Engineer: A tryptophan, the only one in this DUF2218 domain-containing protein, sits on a strand at the site our antibody Fv covers. The target sequence is: MGMISASNAVRTATGMIRRLKPGYRLELLSFKKDRSVTITRLGPGSLVVAEAGFEHHRWEVGEDEALRLLRDAIDREFPRSHQLRFSVRQDAGAE

The starting Fv is: VH: EVQLQESGPSLVKPSQTLSLTCSVTGDSPGFSFFSWIRKFPGNKLEYMGYIEYSGKTHYHPSLKSRISITRDTSKNQYYLQLNSVTTEDTATYYCARAALRYWGQGTSVTVSS VL: DIVLTQSPATLSVTPGDSVSLSCRASQSIDDALHWYQQKSHESPRLLIKYANKLVSGIPSRFSGSGSGTDFTLSINSVETEDFGMYFCQQAKTLPLTFGGGTKLEIK

Here is the predicted structure of the unmutated complex.
């Protein structure tokens, strides 16, 4: 798990989403790990965007909608963050 | 627990339109794709298409000219319409959600004169 | 379309036997392969996702392996409730496709 600038989080995550393999998840966490935004690729054109922190949401959406939801979720969950924890990992088997 | 139930006619005549409903009950946190899958005689499964949270649809290319998947979110119902059916559309039809984690019981449809 | 070829078409075994079911893809699908069980007069049940991830609630005697084009579903010590059809499904490329199935039947 690495760190990225919060001001670049959307751009960085957007570039990485296009390269996610099915079954892989991009995760952004607050420093305390108490807030998260995640994107998981299920298959071609099929993604899960999840948010847990100030709000709790889970969406199964296509790529264009996923990018919009990602931006909104980052703005909601990380309004004062300077840096975010960042990882790409194979998703767990449990839902 | 999410539960899905297909309903509709069990017999449809060739050239008519097949219309099926998927009724969804139970606690369903968040939004999901809803998919229609059919199983032909001989146990062959076909992924027919799905509807996204946004309302966008994606169809199997061989069905694209005659399939429609729609929904009514206020009733938590999802619909399949297949136009100009032939006997080759005889199958058991399933609705499913959450990356095919949850399936309905299936409804058997025969297309015959 | 990606073709999934399952073999054997039918596998006859005695309860207690350990078995392996094969699924081969016509091109690489990485690990985007799911396994389903379908018993007579029931809907399909998801067993394994992404080649080797056991779904919650599925008995640990089921396991999956493989990547790329060759995939295996293994059942360690088959139980009487395991008889039925098994399907693989790829989630790499649209249209999503299923294999032709393997029937697991009592000897």
């Amino acid at each position: 798990m690495g760190m990225i600038s919060a001001s670049n989080a959307v751009r960085t995550a957007t570039g990485m989403i296009r390269r996610l393999k099915p079954g892989y998840r991009l995760e952004l966490l607050s420093f305390k790990k108490d807030r998260s935004v995640t994107i998981t690729r299920l298959g071609p054109g099929s993604l899960v965007v999840a948010e847990a922190g100030f709000e709790h949401h889970r969406w199964e959406v296509g790529e264009d909608e996923a990018l919009r939801l990602l931006r909104d979720a980052i703005d909601r969950e990380f309004p004062r963050s300077h840096q975010l924890r960042f990882s790409v990992r194979q998703d767990a088997g449990a839902e | 627990e999410v539960q899905l139930q297909e309903s509709g006619p069990s017999l449809v005549k060739p050239s008519q339109t097949l219309s099926l409903t998927c009724s969804v009950t139970g606690d369903s946190p968040g939004f999901s794709f809803f998919s229609w899958i059919r199983k032909f005689p001989g146990n062959k499964l076909e992924y027919m298409g799905y509807i996204e949270y946004s309302g966008k649809t994606h169809y199997h290319p061989s069905l694209k000219s005659r399939i429609s998947i729609t929904r009514d979110t206020s009733k938590n119902q999802y619909y399949l319409q297949l136009n100009s059916v032939t006997t080759e559309d005889t199958a058991t039809y399933y609705c499913a959600r959450a990356a095919l984690r949850y399936w309905g019981q299936g409804t058997s449809v025969t297309v015959s004169s | 379309d990606i073709v999934l070829t399952q073999s054997p078409a039918t596998l006859s075994v005695t309860p207690g036997d350990s078995v392996s079911l094969s699924c081969r893809a016509s091109q690489s699908i990485d690990d985007a392969l799911h396994w389903y069980q379908q018993k007579s007069h029931e809907s399909p049940r998801l067993l394994i996702k992404y080649a080797n991830k056991l779904v919650s609630g599925i008995p640990s005697r089921f396991s999956g392996s493989g990547s790329g084009t060759d995939f295996t579903l293994s059942i360690n010590s088959v139980e009487t409730e395991d008889f039925g059809m098994y399907f693989c499904q790829q989630a790499k490329t649209l249209p999503l496709t299923f294999g032709g199935g393997t029937k697991l039947e009592i000897k």

How do they meet?

Analyst: Every structure and binding effect here is computed, not measured. With each chain numbered sequentially, the heavy chain (HC) lies against target W59, E60 and V61, while the light chain (LC) covers target P22, L42 and P44. Each trial is compared with the parent, the best design so far.

Engineer: What does HC F33→W do?

Analyst: Predicted affinity falls. F33 packs against target S46, E60 and V61. The larger indole may not fit, but the variant has no reliable pose to confirm that.

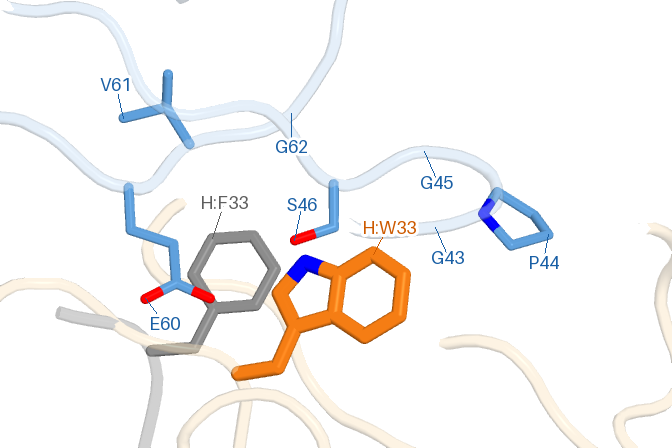
HC F33→W near target S46, E60 and V61, with the old side chain gray, the new one orange and the target blue. The close-ups each come from a single predicted structure, whose polar contacts are dashed; the description keeps to bonds found in a majority of the models.

Engineer: And HC Y50→I?

Analyst: It lowers predicted affinity. The tyrosine only grazes target P44 and G45, and the variant's placement is uncertain, so the cause is unclear.

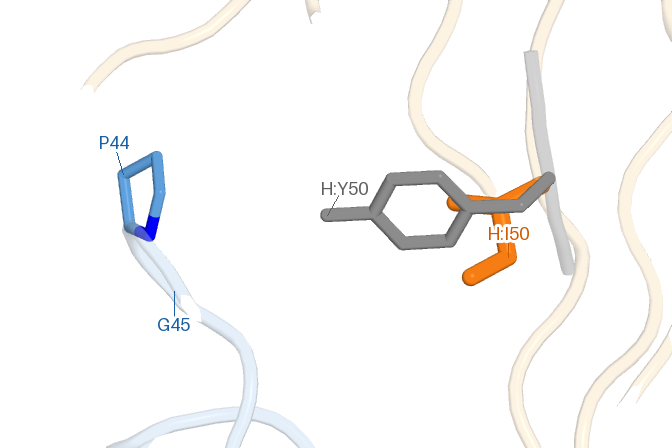
HC Y50→I, overlaid on the parent's pose, near target P44 and G45.

Engineer: How about LC L96→F?

Analyst: Predicted affinity drops. This CDR3 leucine rests on target P44. A rigid ring might crowd the proline, though the modelled pose is too doubtful to say.

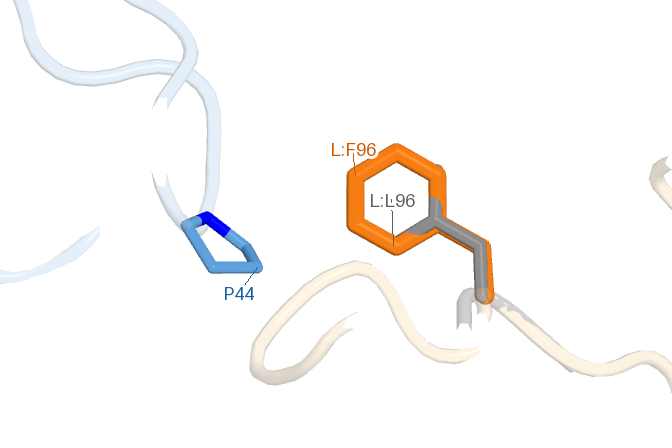
LC L96→F, overlaid on the parent's pose, beside target P44.

Engineer: What comes of HC S32→P?

Analyst: A fall in predicted affinity. Serine hydrogen-bonds to target E60, whereas proline has no donor and constrains the loop. Either could matter, but no dependable pose emerges.

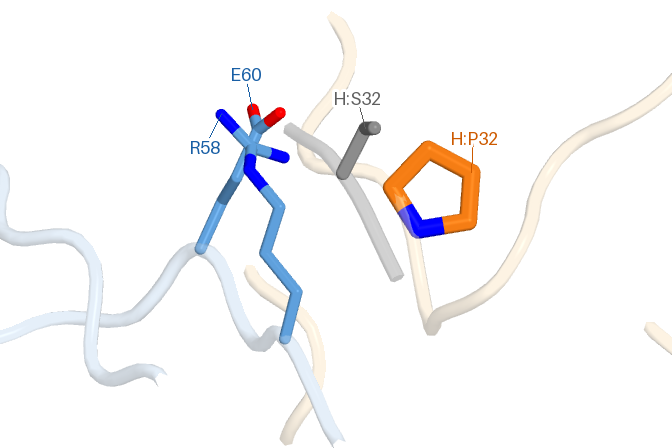
HC S32→P near target R58 and E60.

Engineer: And HC F33→I?

Analyst: Predicted affinity rises, so this becomes the parent. Isoleucine keeps the packing on target S46, E60 and V61, and HC A99 now meets target L42. A smaller hydrophobic side chain probably lets the heavy chain settle closer.

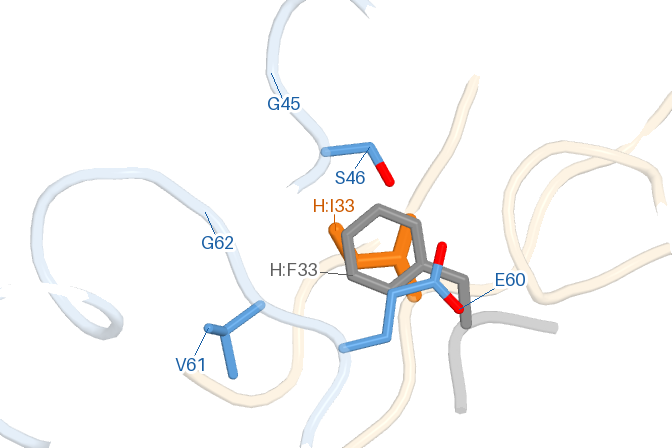
HC F33→I beside target S46, E60 and V61.

Engineer: What about HC F31→K?

Analyst: Predicted affinity rises sharply, and the lysine stays. Like phenylalanine, it packs on target W59 and makes a backbone hydrogen bond with E60. It adds packing on target V61 and a salt bridge to E65 in the helix. Its hydrocarbon stem apparently replaces the ring while its tip reaches the acid.

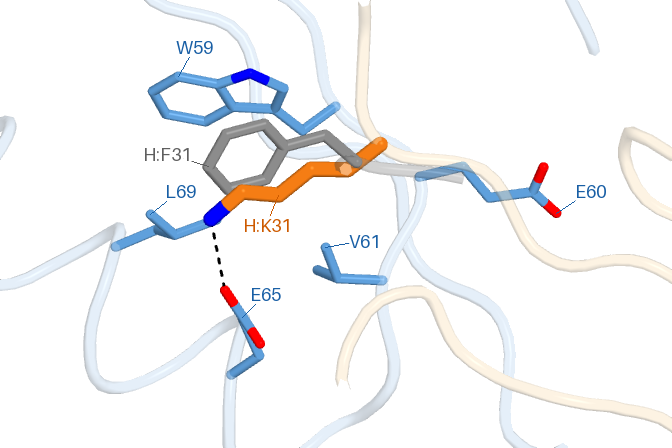
HC F31→K among target W59, E60, V61 and E65.

Engineer: Does HC Y102→L change anything?

Analyst: Predicted affinity goes down. The tyrosine brushes target E95, while leucine makes no lasting contact. The salt bridge from HC K56 to target D64 also disappears, suggesting an indirect shift.

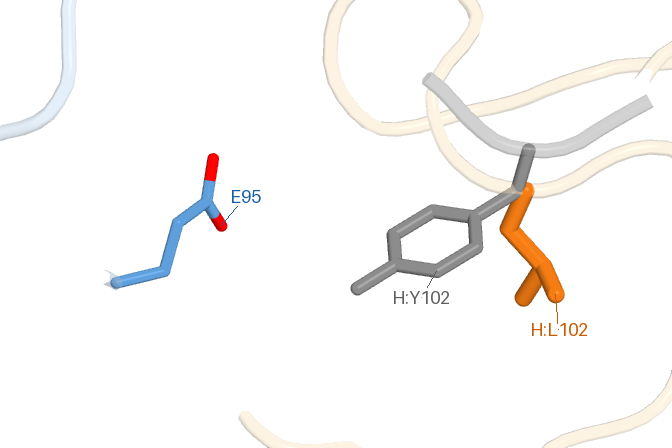
HC Y102→L near target E95.

Engineer: And HC E52→H?

Analyst: Predicted affinity falls steeply. This CDR2 glutamate packs against target G62, where an imidazole may fit poorly. With no trustworthy pose for the variant, that remains a guess.

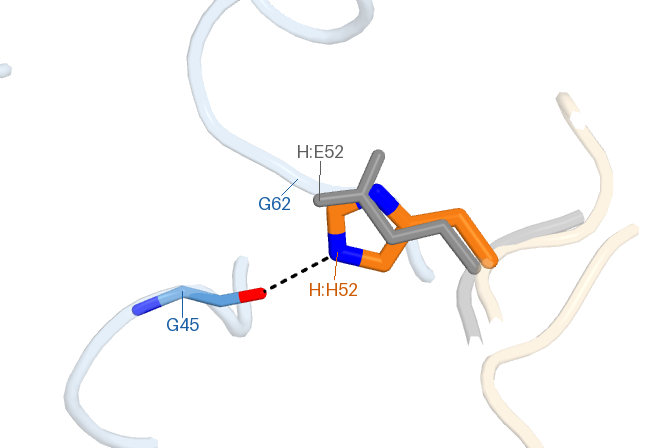
HC E52→H near target G45 and G62.

Engineer: How does LC K53→V fare?

Analyst: Predicted affinity holds about level, and the parent stands. Lysine skims target Q90 and valine skims A92, so little seems to be at stake.

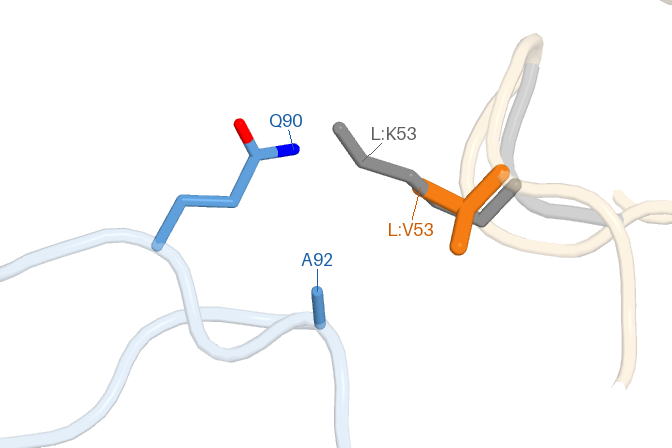
LC K53→V near target Q90 and A92.

Engineer: What about LC K92→I?

Analyst: It raises predicted affinity and is carried forward. Lysine hardly reaches target P44, whereas isoleucine packs on target P22. A branched hydrocarbon plausibly suits proline's nonpolar ring better.

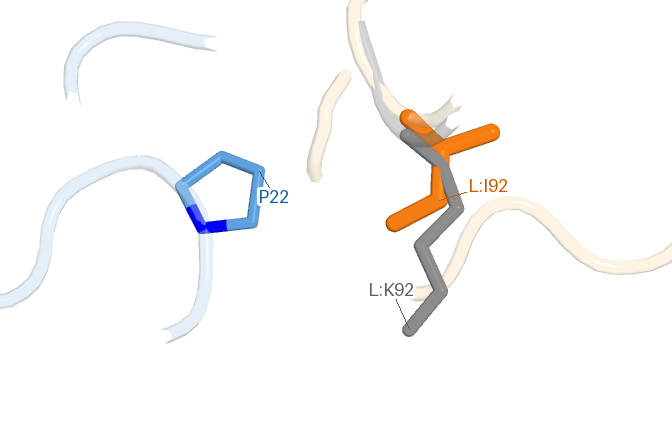
LC K92→I beside target P22.

Engineer: And LC A32→R?

Analyst: Predicted affinity plunges. Alanine packs on target P22. Arginine does too, but also presses against target K21, bringing positive charges together. LC I92 loses target P22, and LC D31 loses its hydrogen bond to target Q90. Both bulk and repulsion could contribute.

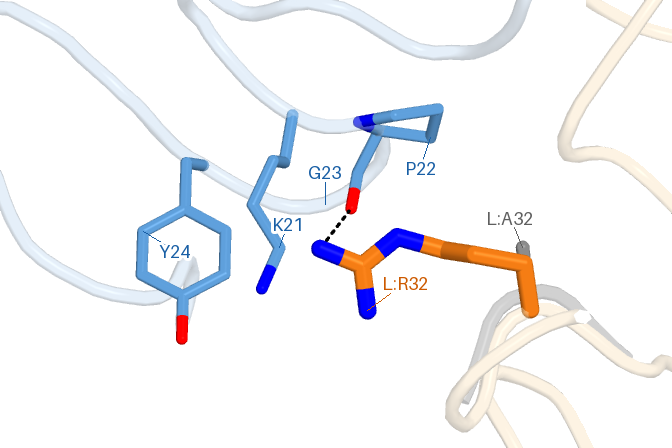
LC A32→R near target K21 and P22.

Engineer: What happens with HC I33→R?

Analyst: A large fall in predicted affinity. Arginine hydrogen-bonds to the backbone of target G45 and still packs on S46 and E60, but gives up V61 and the backbone bond to E60. HC K31 loses target V61 and E65, and HC S32 loses its bond to target E60. New packing by HC Y53 and S54 apparently cannot repay that disruption.

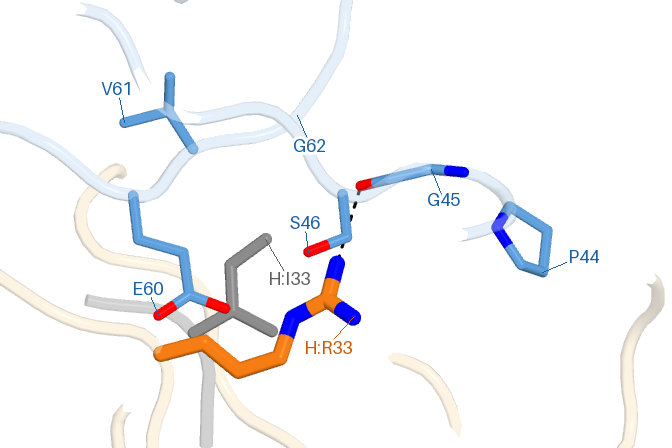
HC I33→R among target G45, S46, E60 and V61.

Engineer: And LC V55→E?

Analyst: Predicted affinity barely moves, so valine stays. Neither residue holds a contact with the target. HC E52 comes near the like-charged target E65, at no clear net cost.

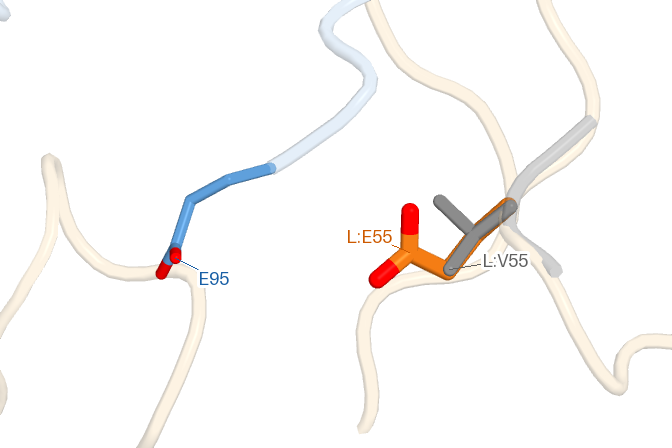
LC V55→E with target E95.

Engineer: What does HC R97→L do?

Analyst: It cuts predicted affinity heavily. Arginine only grazes target E60 and leucine makes no stable contact, but neighboring HC A98 loses its backbone hydrogen bond to E60. The arginine may hold CDR3 in shape or supply favorable charge near that acid.

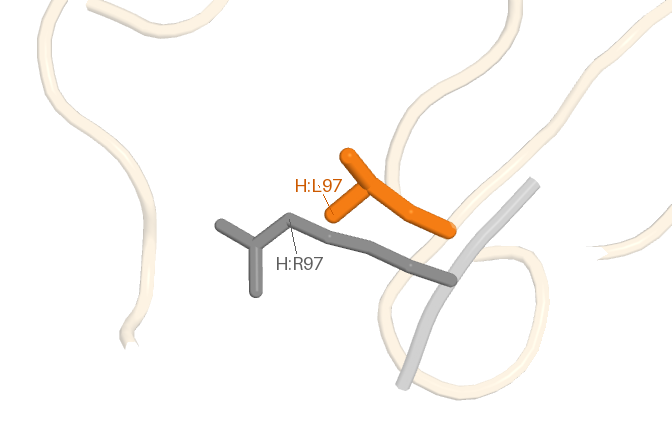
HC R97→L, with no target residue close enough to draw.

Engineer: And HC I33→T?

Analyst: Predicted affinity drops sharply. Threonine makes a backbone bond with target E60 but loses the packing on S46, E60 and V61. HC K31 loses target V61 and E65, although HC Y53 gains V61. Taken with the other variants, this suggests position 33 needs a medium-sized hydrophobic side chain.

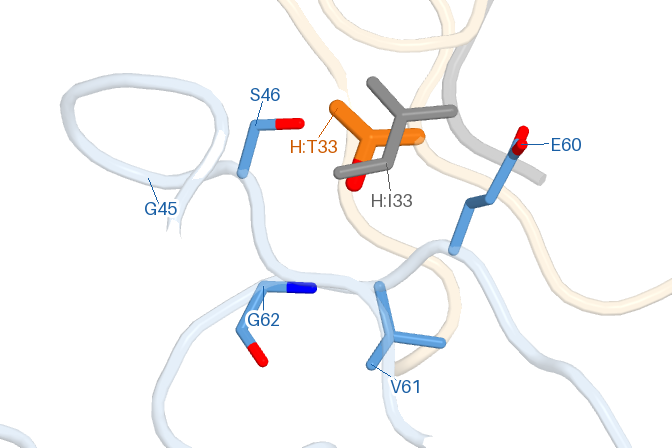
HC I33→T near target S46, E60 and V61.

Engineer: How about HC R101→F?

Analyst: Predicted affinity climbs, giving a new parent. Arginine has no persistent target contact, while phenylalanine lightly touches target L42. A nonpolar neighbor may suit that leucine, but so faint a contact hardly explains the gain, which comes despite HC E52 approaching target E65.

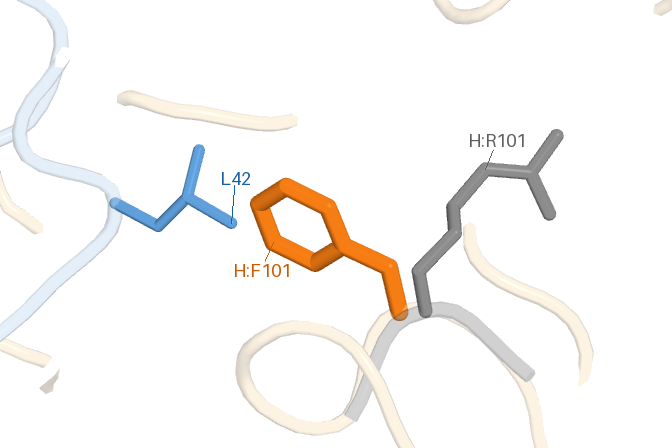
HC R101→F near target L42.

Engineer: And LC S56→N?

Analyst: Predicted affinity is essentially unchanged, and serine stays. Neither small polar side chain engages the target steadily.

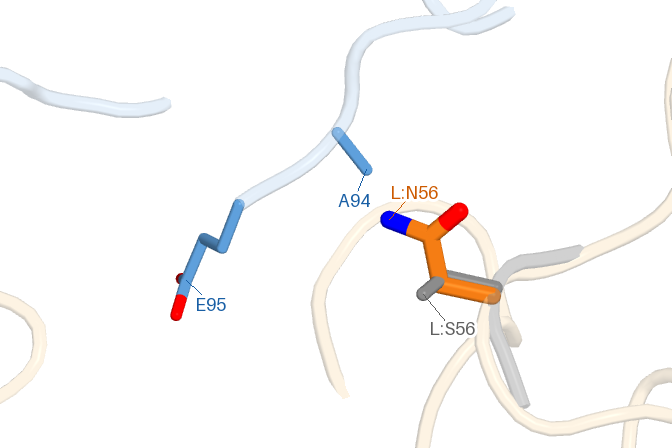
LC S56→N near target A94 and E95.

Engineer: Which design is best overall?

Analyst: The one combining HC F33→I, F31→K and R101→F with LC K92→I. Its predicted affinity is far above the start, and its interface is modelled confidently. Its sequence is: VH: EVQLQESGPSLVKPSQTLSLTCSVTGDSPGKSIFSWIRKFPGNKLEYMGYIEYSGKTHYHPSLKSRISITRDTSKNQYYLQLNSVTTEDTATYYCARAALFYWGQGTSVTVSS VL: DIVLTQSPATLSVTPGDSVSLSCRASQSIDDALHWYQQKSHESPRLLIKYANKLVSGIPSRFSGSGSGTDFTLSINSVETEDFGMYFCQQAITLPLTFGGGTKLEIK

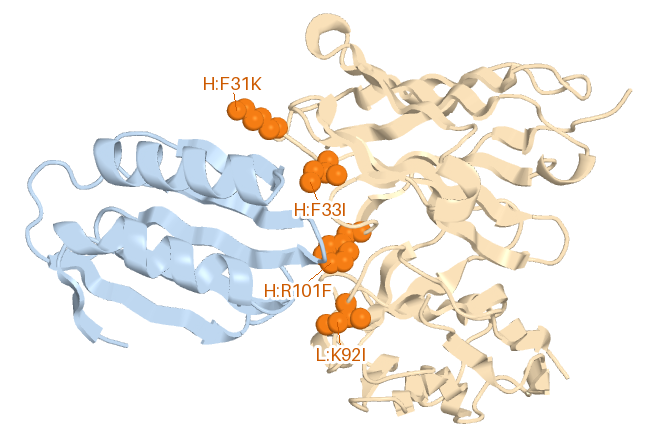
The final complex, with the target pale blue, the binder pale orange and the side chains that differ from the start as orange spheres.

Engineer: So what does this target want from a binder?

Analyst: The predictions favor hydrogen bonds to target E60 from HC K31, S32, I33 and A98, with compact hydrophobic packing at HC 33. They favor lysine at HC 31, spanning target W59 to E65, while HC K56 pairs with target D64.

The target's prolines appear to want nonpolar partners: LC A32 and I92 on P22, and LC L94 and L96 on P44. LC Y50 covers target P22, G23 and L42 and hydrogen-bonds to the L42 backbone, with HC A99 and F101 also meeting that leucine. LC D31 adds a hydrogen bond to target Q90.

The predictions disfavor large or polar side chains at HC 33, proline at HC 32, arginine at LC 32 and phenylalanine at LC 96. They also favor keeping HC Y50, E52, R97 and Y102 despite their modest contacts, whereas the substitutions tried at LC 53, 55 and 56 make little difference.